Redesigning a nanobody against TsaB

A valine ringed by charged side chains sits midway along a helix of the target, TsaB from the Parcubacteria group, a subunit of the tRNA threonylcarbamoyltransferase complex. A nanobody modelled against this helix was the starting point for a series of substitutions. All structures were predicted, and the effect of each change was judged from a computed assessment of the interface, not from measurement.

Target sequence: MIMIINTADEAKVFVGLVNDAKLVSAKRFLARHRQAEKLLVAIDKILKQNKVTLSDLTGVAVVTGPGPFTALRIGVVTANTLAWSLQCPVLGIKNDEFTNDRSLAKLVSEKMKHQQRGIVVPFYNKEPNITKKK

Starting nanobody: QVQLVESGGALVQPGGSLRLSCAASGFTVSTANLRWYRQAPGKEREWVATILRIAGLTAYEDSVKGRFTISRDDARNTVYLQMNSLKPEDTAVYYCAKFNVTDDDDDEVDSWGQGTQVTVSS

Structure prediction before any mutation:
């Protein structure tokens, strides 16, 4: 099962669970305050509600932008940290690679098949890559 | 019975460092969601940091980010708050809290500690 994180749109938070290229559960909300903490709580809620353990996760995907610096960093740091702790791949997806939740879930499932462990970096706006590669 | 006991509060100079401890009993810290809060005199209690049961994920209030680190030691069943570059504004009673994640509200604290006083003298 793959987790998807999207915080690329300012105060909006998306957390999804994907199984077999299908989005089987999602949480979507506004977090104008404590966005980083509310993202973490949403991750715990979605796993608990679906009776998914951490060991059931085989990868983490995150939308890397373009978008606002602070919002992107929340999602990207969370995804990198989670993938590192789970010893699983992390995958970056840009906003222009999908059009809706269904296409995002299919894209993530497809790309994750060949994804290696590593780190993803945010894609803030017109900068090609802001941080160094792992 | 769930208990949380904070310790390590002290008087420190600005720029100093301090590590708070929260010894837990009645549950295992690695399976729980925990927060630090603080309350300055005459002010509302405010959130400082969170550590989740899942993967040890952490989040911080903006004014402490980069200066404070929440962590846990599963062997000692203890949560820590490492506070560096302390400022007079950090003066408060610090509380450890266990919280339950529910469908409708992430502010449901299950258990509070008694608190430990941190004073940063300017």
């Amino acid at each position: 099962m793959i987790m998807i994180i999207n915080t690329a749109d300012e105060a909006k938070v998306f957390v999804g669970l994907v199984n077999d290229a299908k989005l089987v559960s999602a949480k979507r909300f506004l977090a104008r305050h404590r966005q980083a903490e509310k993202l973490l709580v949403a991750i715990d809620k979605i796993l608990k509600q679906n009776k998914v353990t951490l060991s059931d996760l085989t990868g983490v995907a995150v939308v890397t932008g373009p978008g606002p610096f602070t919002a992107l960093r929340i999602g990207v740091v969370t995804a990198n940290t989670l993938a590192w702790s789970l010893q699983c791949p992390v995958l970056g997806i840009k906003n222009d690679e999908f059009t809706n939740d269904r296409s995002l879930a299919k894209l993530v499932s497809e790309k994750m098949k060949h994804q290696q462990r590593g780190i993803v970096v945010p894609f803030y706006n017109k900068e090609p890559n802001i941080t160094k590669k792992k | 019975q769930v208990q949380l006991v904070e310790s390590g509060g002290a008087l420190v100079q600005p720029g100093g460092s301090l590590r708070l401890s929260c010894a837990a009993s009645g549950f295992t810290v690695s399976t729980a969601n925990l927060r630090w809060y603080r309350q300055a005199p005459g002010k509302e209690r405010e959130w400082v940091a969170t550590i989740l049961r899942i993967a040890g994920l952490t989040a911080y209030e903006d004014s402490v980010k980069g200066r404070f680190t929440i962590s846990r030691d599963d062997a000692r069943n203890t949560v820590y708050l490492q506070m560096n570059s302390l400022k007079p504004e950090d003066t408060a009673v610090y509380y450890c809290a266990k919280f339950n994640v529910t469908d409708d509200d992430d502010d449901e604290v299950d258990s509070w500690g008694q608190g430990t006083q941190v004073t940063v003298s300017s």

Residues are numbered sequentially along each chain, not by an antibody scheme. In the starting model, that valine, target V41, lay under F99 and V101 of the binder's CDR3 loop. Binder R35 and R53 formed salt bridges with target E37 and D44, respectively, while binder L52 and L57 in CDR2 covered target L40.

The first variant, D103S in CDR3, ranked better than the start. The aspartate had made a hydrogen bond to target Q49, whereas the serine had no lasting contact, so the contacts did not explain the gain. Removing a charge from a very acidic loop may have helped. D103S was carried forward.

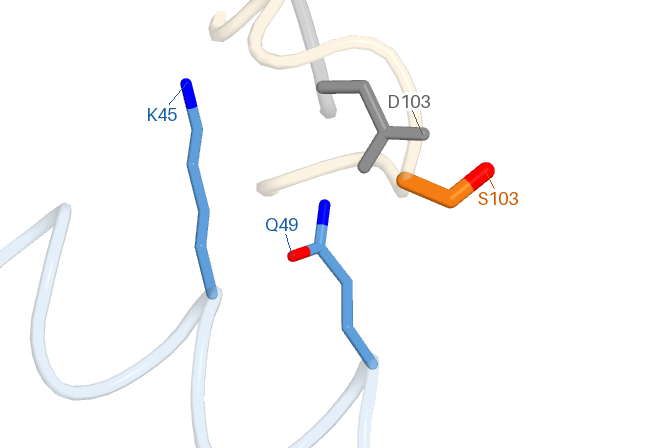
D103S near target K45 and Q49, with the old side chain in gray, the new one in orange and target residues in blue. Each close-up shows one of several predicted models, with close polar atoms joined by dashes; the text follows the consensus of the predictions, so the two can differ.

With V109A, further along CDR3, computed binding went down. Neither side chain touched the target steadily, yet binder F99 lost its contact with target V41, and binder R53 no longer lay close to target K48. The binder's valine may have supported the loop's shape, and it was retained.

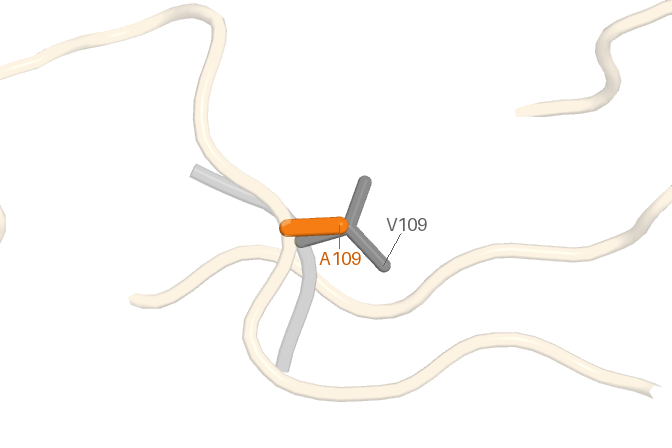
V109A, with no target residue near enough to be drawn.

F99H, also in CDR3, gave a far poorer predicted binder. The phenylalanine had rested on target V41, but the smaller, more polar histidine found no steady partner. Binder D106 moved onto target V41 and binder D104 gained a backbone hydrogen bond to target K45, while binder V101 came away from target D44 and K45. This suggested that the hydrophobic ring helped seat the loop, and F99 stayed.

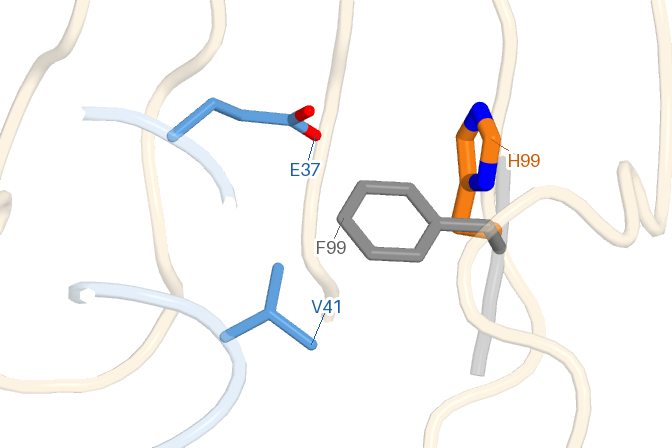
F99H beside target E37 and V41.

The CDR3 substitution T102L was predicted to be advantageous. The threonine had made no consistent contact, whereas the leucine reached target K48. A lysine has a long hydrocarbon stem beneath its charged tip, which probably offered the leucine a suitable surface. T102L joined D103S in the best design so far.

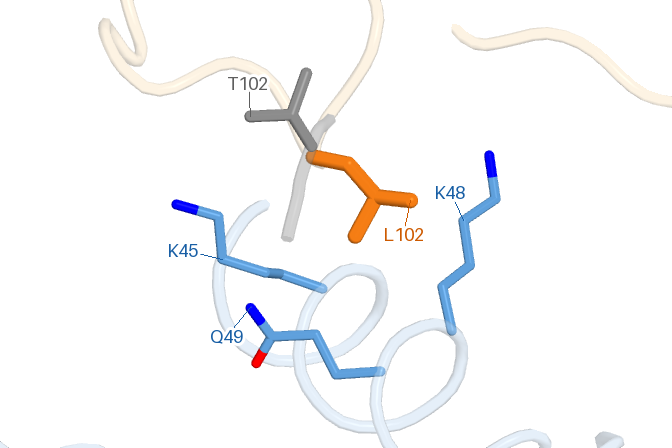
T102L with target K45, K48 and Q49.

R35K+D107S, which changed CDR1 and CDR3 together, ranked worse and was dropped. Like the arginine, the lysine formed a salt bridge with target E37 while lying near the positive charge of target R34. The serine, however, gave up the salt bridge between binder D107 and target R34. That loss was a plausible cause, although the two substitutions were not separated.

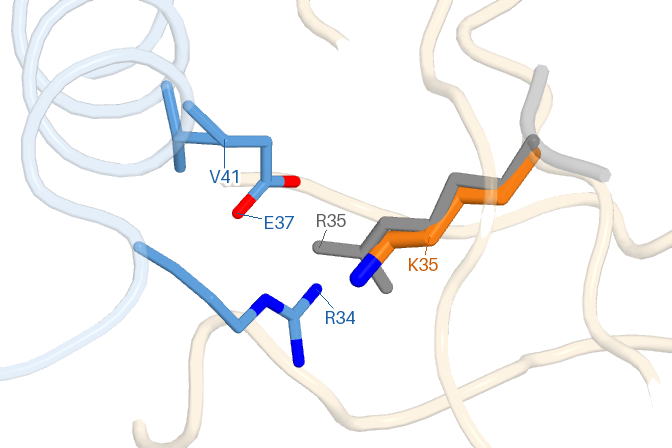
R35K with target R34, E37 and V41.

For A55G+V101I, in CDR2 and CDR3, computed binding fell sharply. The alanine had only grazed target L54, L82 and S85, while the valine had nestled among target V41, D44, K45 and K48. The variant could not be placed reliably on the target, so there were no new contacts to interpret. Glycine might have loosened CDR2, or isoleucine might have crowded the helix. Neither was kept.

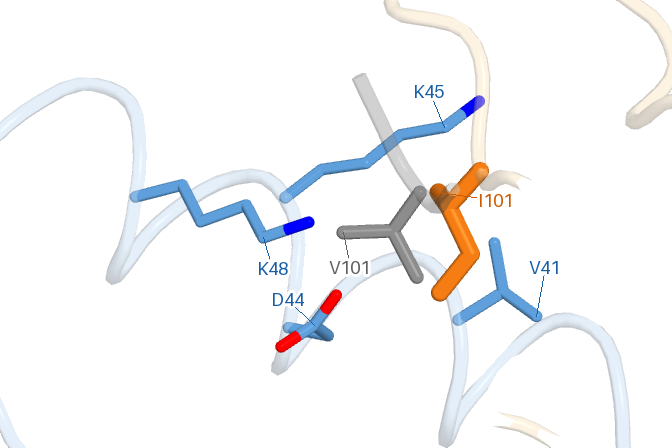
V101I among target V41, D44, K45 and K48.

A55L+D106W, in the same two loops, produced a better predicted binder. The leucine settled against target L54, L82 and S85, a largely hydrophobic patch that alanine had scarcely reached. The tryptophan exchanged the aspartate's salt bridge with target K45 for packing against target F29, K38 and V41, and binder D104 took over the pairing with that lysine.

Some contacts disappeared: binder L57 left target T81, binder A59 left target A36, and binder L102 left target K48. Burying more nonpolar surface probably outweighed these losses, though the gain could not be assigned to either substitution alone. Both were added to the best design so far.

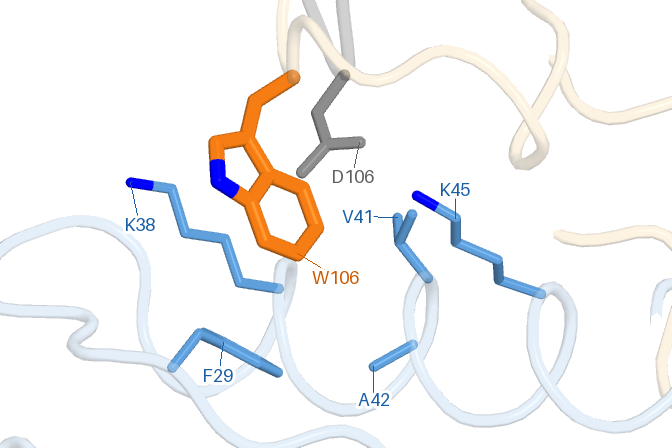
D106W with target F29, K38, V41, A42 and K45.

R35E+L55I, in CDR1 and CDR2, was predicted to be severely damaging, and no dependable complex emerged. The glutamate put a negative charge where arginine had paired with target E37, so repulsion was a reasonable suspect despite the positive target R34 nearby. The isoleucine also reshaped the side chain that had fitted target L54, L82 and S85. The pair was discarded.

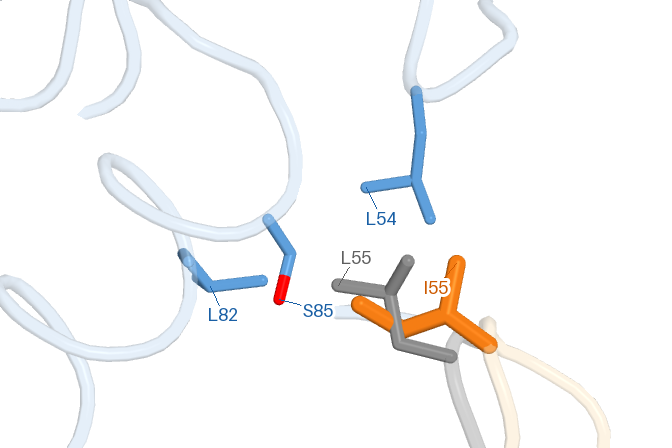
L55I beside target L54, L82 and S85.

W106F in CDR3 was predicted to be tolerated, ranking about level with the best design so far. The smaller ring kept target K38 and V41, lost target F29 and picked up target R34 and E37. Elsewhere, binder framework residue W47 gained a hydrogen bond to target E37 and binder L102 returned to target K48, while binder D104 lost its salt bridge. Either aromatic ring appeared able to cover this surface, and the tryptophan remained.

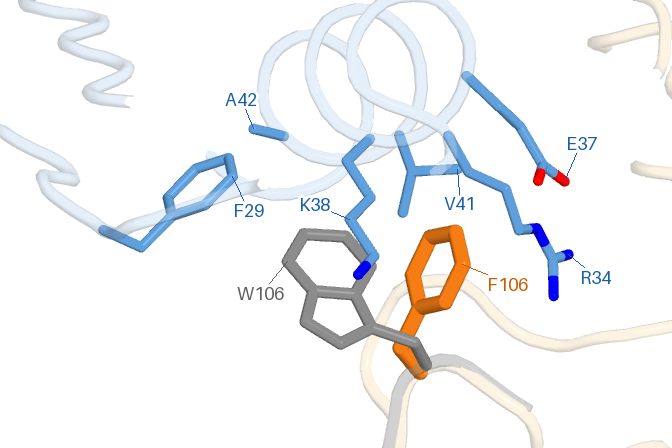
W106F with target F29, R34, E37, K38, V41 and A42.

Computed binding went down with L102K in CDR3. The leucine had by then been lying against target Q49, whereas the lysine merely brushed target K45. A positive charge was probably a poor match for a stretch bearing target K45 and K48, and the leucine was kept.

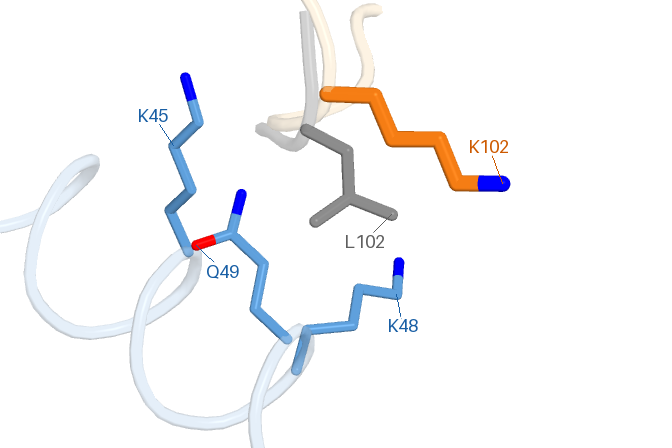
L102K near target K45, K48 and Q49.

R35N, a single substitution in CDR1, ranked far worse and left the binder without a credible position on the target. Asparagine is shorter than arginine and uncharged, so it could not reproduce the salt bridge to target E37. Because nothing else was changed, this was direct evidence that the prediction depended on binder R35, which was retained.

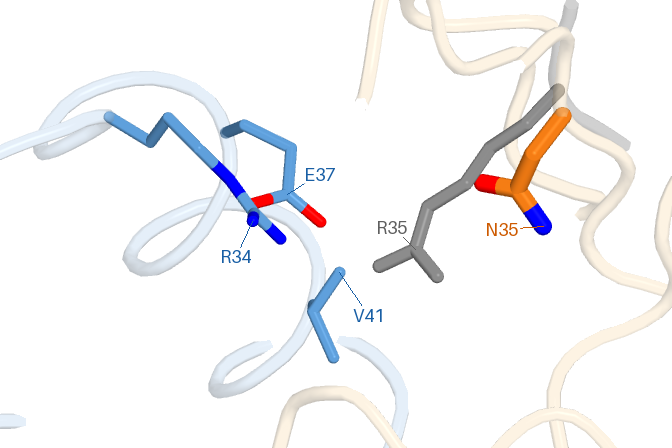
R35N with target R34, E37 and V41.

Combining L55I+V101I, in CDR2 and CDR3, gave a much poorer predicted binder. Binder I55 still touched target L54 but no longer reached target L82 or S85. Binder I101 kept target V41, D44 and K45 but lost K48. Binder R53 also stopped packing against that lysine, although binder L52 gained target V41. These chemically mild changes suggested that shape mattered at one or both positions, and neither was adopted.

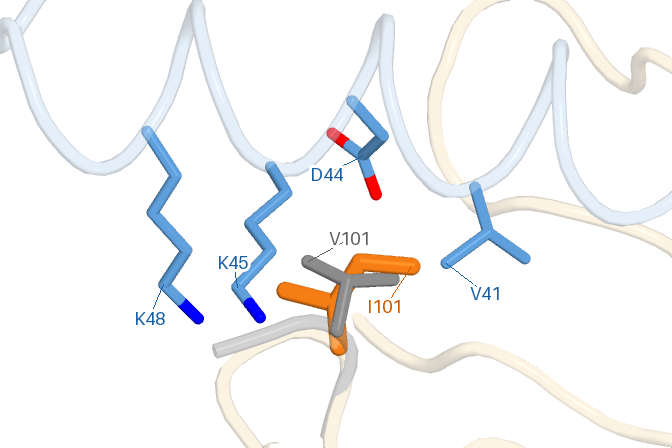
V101I against target V41, D44, K45 and K48.

R53Y in CDR2 sent computed binding steeply down. The arginine had lain along target D44 and K48, forming a salt bridge with the aspartate despite the lysine's like charge. Tyrosine made only glancing contact with both. A rigid, neutral ring apparently could not replace a flexible, positive side chain here, so the arginine stayed.

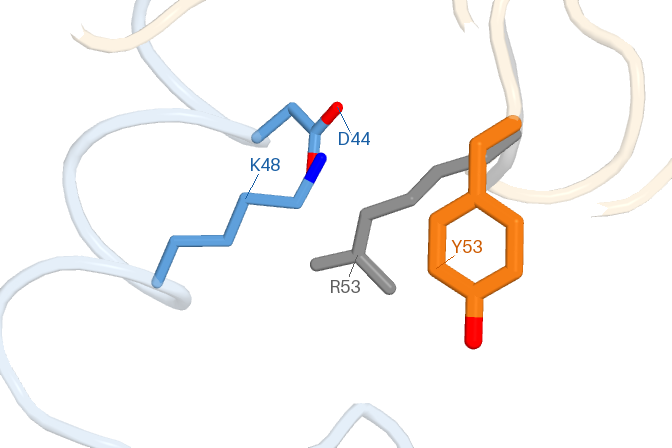
R53Y beside target D44 and K48.

The variant R35H+L57F, spanning CDR1 and CDR2, ranked far worse and was set aside. The original residues had paired with target E37 and leaned on target L40, respectively, but their replacements yielded no trustworthy model of the complex. Histidine is short and mostly neutral, making a lost salt bridge a likely cause, though the phenylalanine may have contributed.

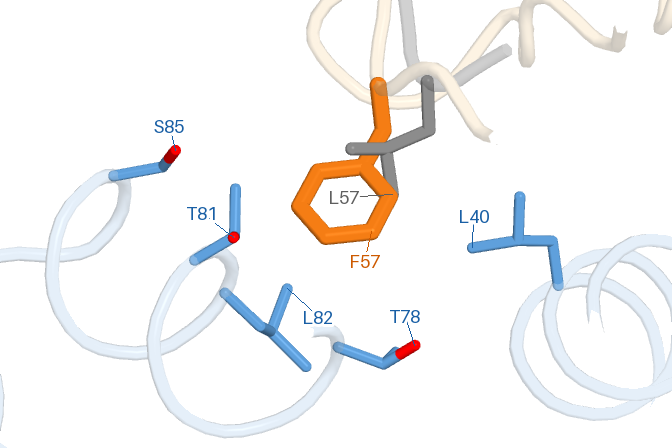
L57F with target L40, T78, T81, L82 and S85.

A59I+D107Y, in CDR2 and CDR3, was predicted to be damaging. The isoleucine extended the alanine's contact with target E37 to include target A36 and L40. The tyrosine traded the salt bridge with target R34 for a hydrogen bond to target K38, and binder I54 lost target I43. The extra packing may have failed to repay the lost charge pair, or may itself have displaced CDR2. Neither substitution was carried forward.

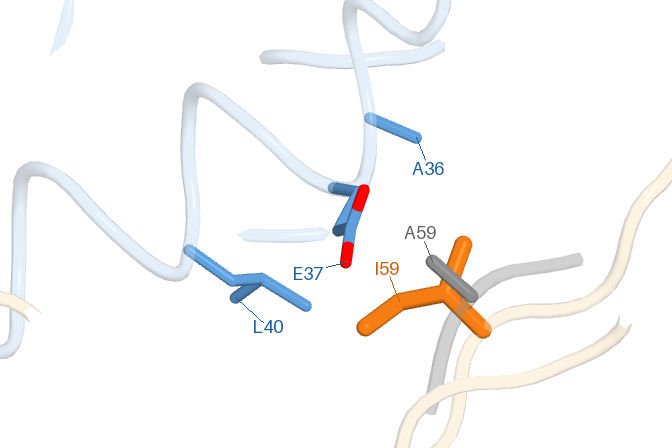
A59I near target A36, E37 and L40.

R35K+L57F, in CDR1 and CDR2, was a poorer predicted binder than the best design so far. The lysine preserved the salt bridge with target E37, and the phenylalanine touched target A36 and E37 as well as L40. Binder L52, I54 and L102 gained contacts with target V41, L40 and K48, respectively.

Against that, binder N33 lost its hydrogen bond to target D44, binder W47 left target E37, and binder L55 left target L54. The interface seemed to have shifted to accommodate the pair, which was not kept. The drop was smaller than with R35H+L57F, a comparison that favored lysine over histidine at position 35.

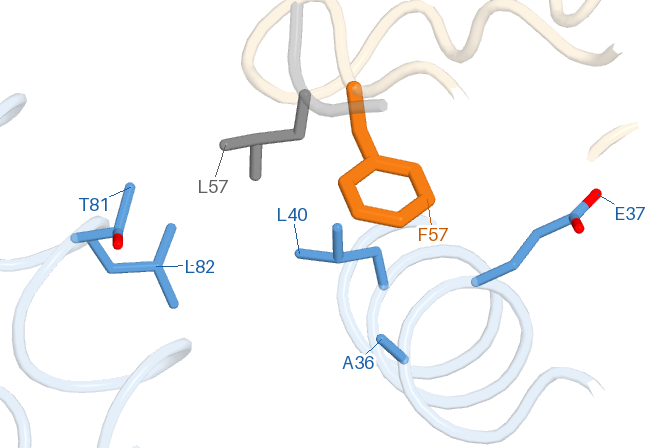
L57F with target A36, E37, L40, T81 and L82.

With N33K+R35H, both in CDR1, computed binding dropped a long way, and the binder's placement became uncertain. The asparagine had made a hydrogen bond to target D44, and the arginine had paired with target E37. A lysine might in principle pair with that aspartate, but it did not rescue a design lacking R35, and its own effect remained unknown. Both original residues stayed.

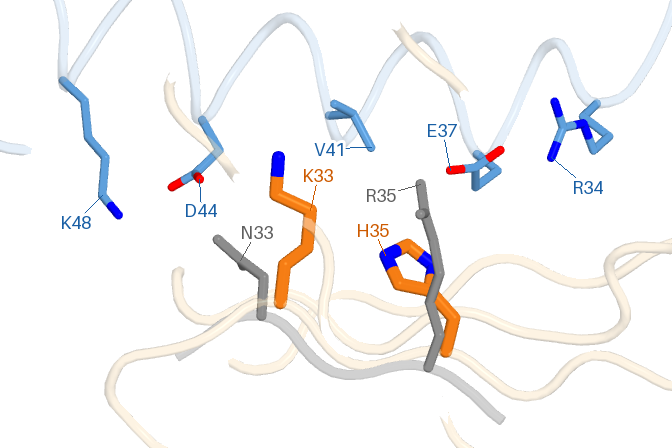
N33K+R35H with target R34, E37, V41, D44 and K48.

L55F in CDR2 left computed binding essentially unchanged. The phenylalanine covered target L54, L82 and S85, as leucine had, and also reached target L86. The patch seemed to have room for a ring without rewarding the extra bulk, and the leucine was retained.

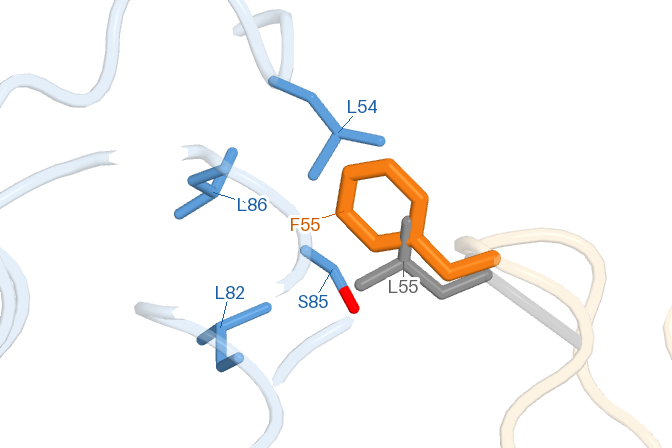
L55F with target L54, L82, S85 and L86.

The best design overall carried A55L+T102L+D103S+D106W. It ranked far better than the starting nanobody, and its interface was predicted with confidence.

Final nanobody: QVQLVESGGALVQPGGSLRLSCAASGFTVSTANLRWYRQAPGKEREWVATILRILGLTAYEDSVKGRFTISRDDARNTVYLQMNSLKPEDTAVYYCAKFNVLSDDWDEVDSWGQGTQVTVSS

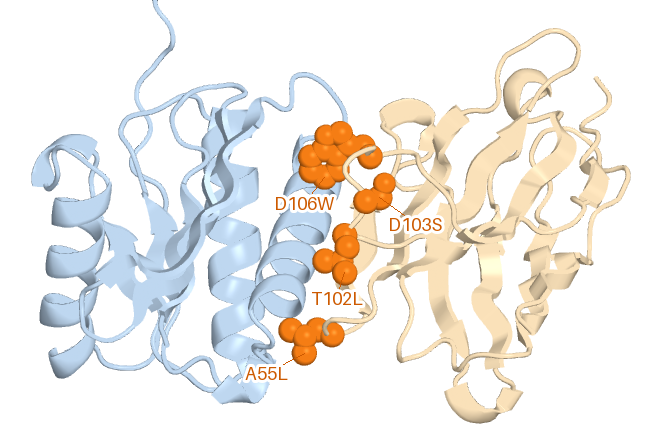
The whole final complex, with the target in pale blue, the binder in pale orange and the side chains that differ from the start as orange spheres.

Against this target, the predictions favored a binder that covered the helix's hydrophobic residues and paired with the charges around them. Binder position 35 called for a long, positive side chain facing target E37, and no variant there matched arginine. Arginine also suited binder position 53, opposite target D44. Binder D107 paired with target R34, and both variants that removed it ranked worse, though each carried another substitution. Binder N33 and D104 added polar links to target D44 and K45.

For packing, the predictions favored binder F99 and V101 over target V41, with tryptophan or phenylalanine alongside at binder position 106. Leucine or phenylalanine at binder position 55 suited the patch formed by target L54, L82 and S85. Near the lysine-rich end of the helix, leucine was preferred at binder position 102 and serine over aspartate at 103.

The binder changes to avoid were those that removed the positive charge at 35 or 53, put histidine at 99 or lysine at 102, or trimmed V109 despite its lack of steady target contact. Isoleucine at 55 or 101 and extra bulk at 57 or 59 appeared only in poorer predicted binders, but always in pairs of substitutions, so those warnings were less certain.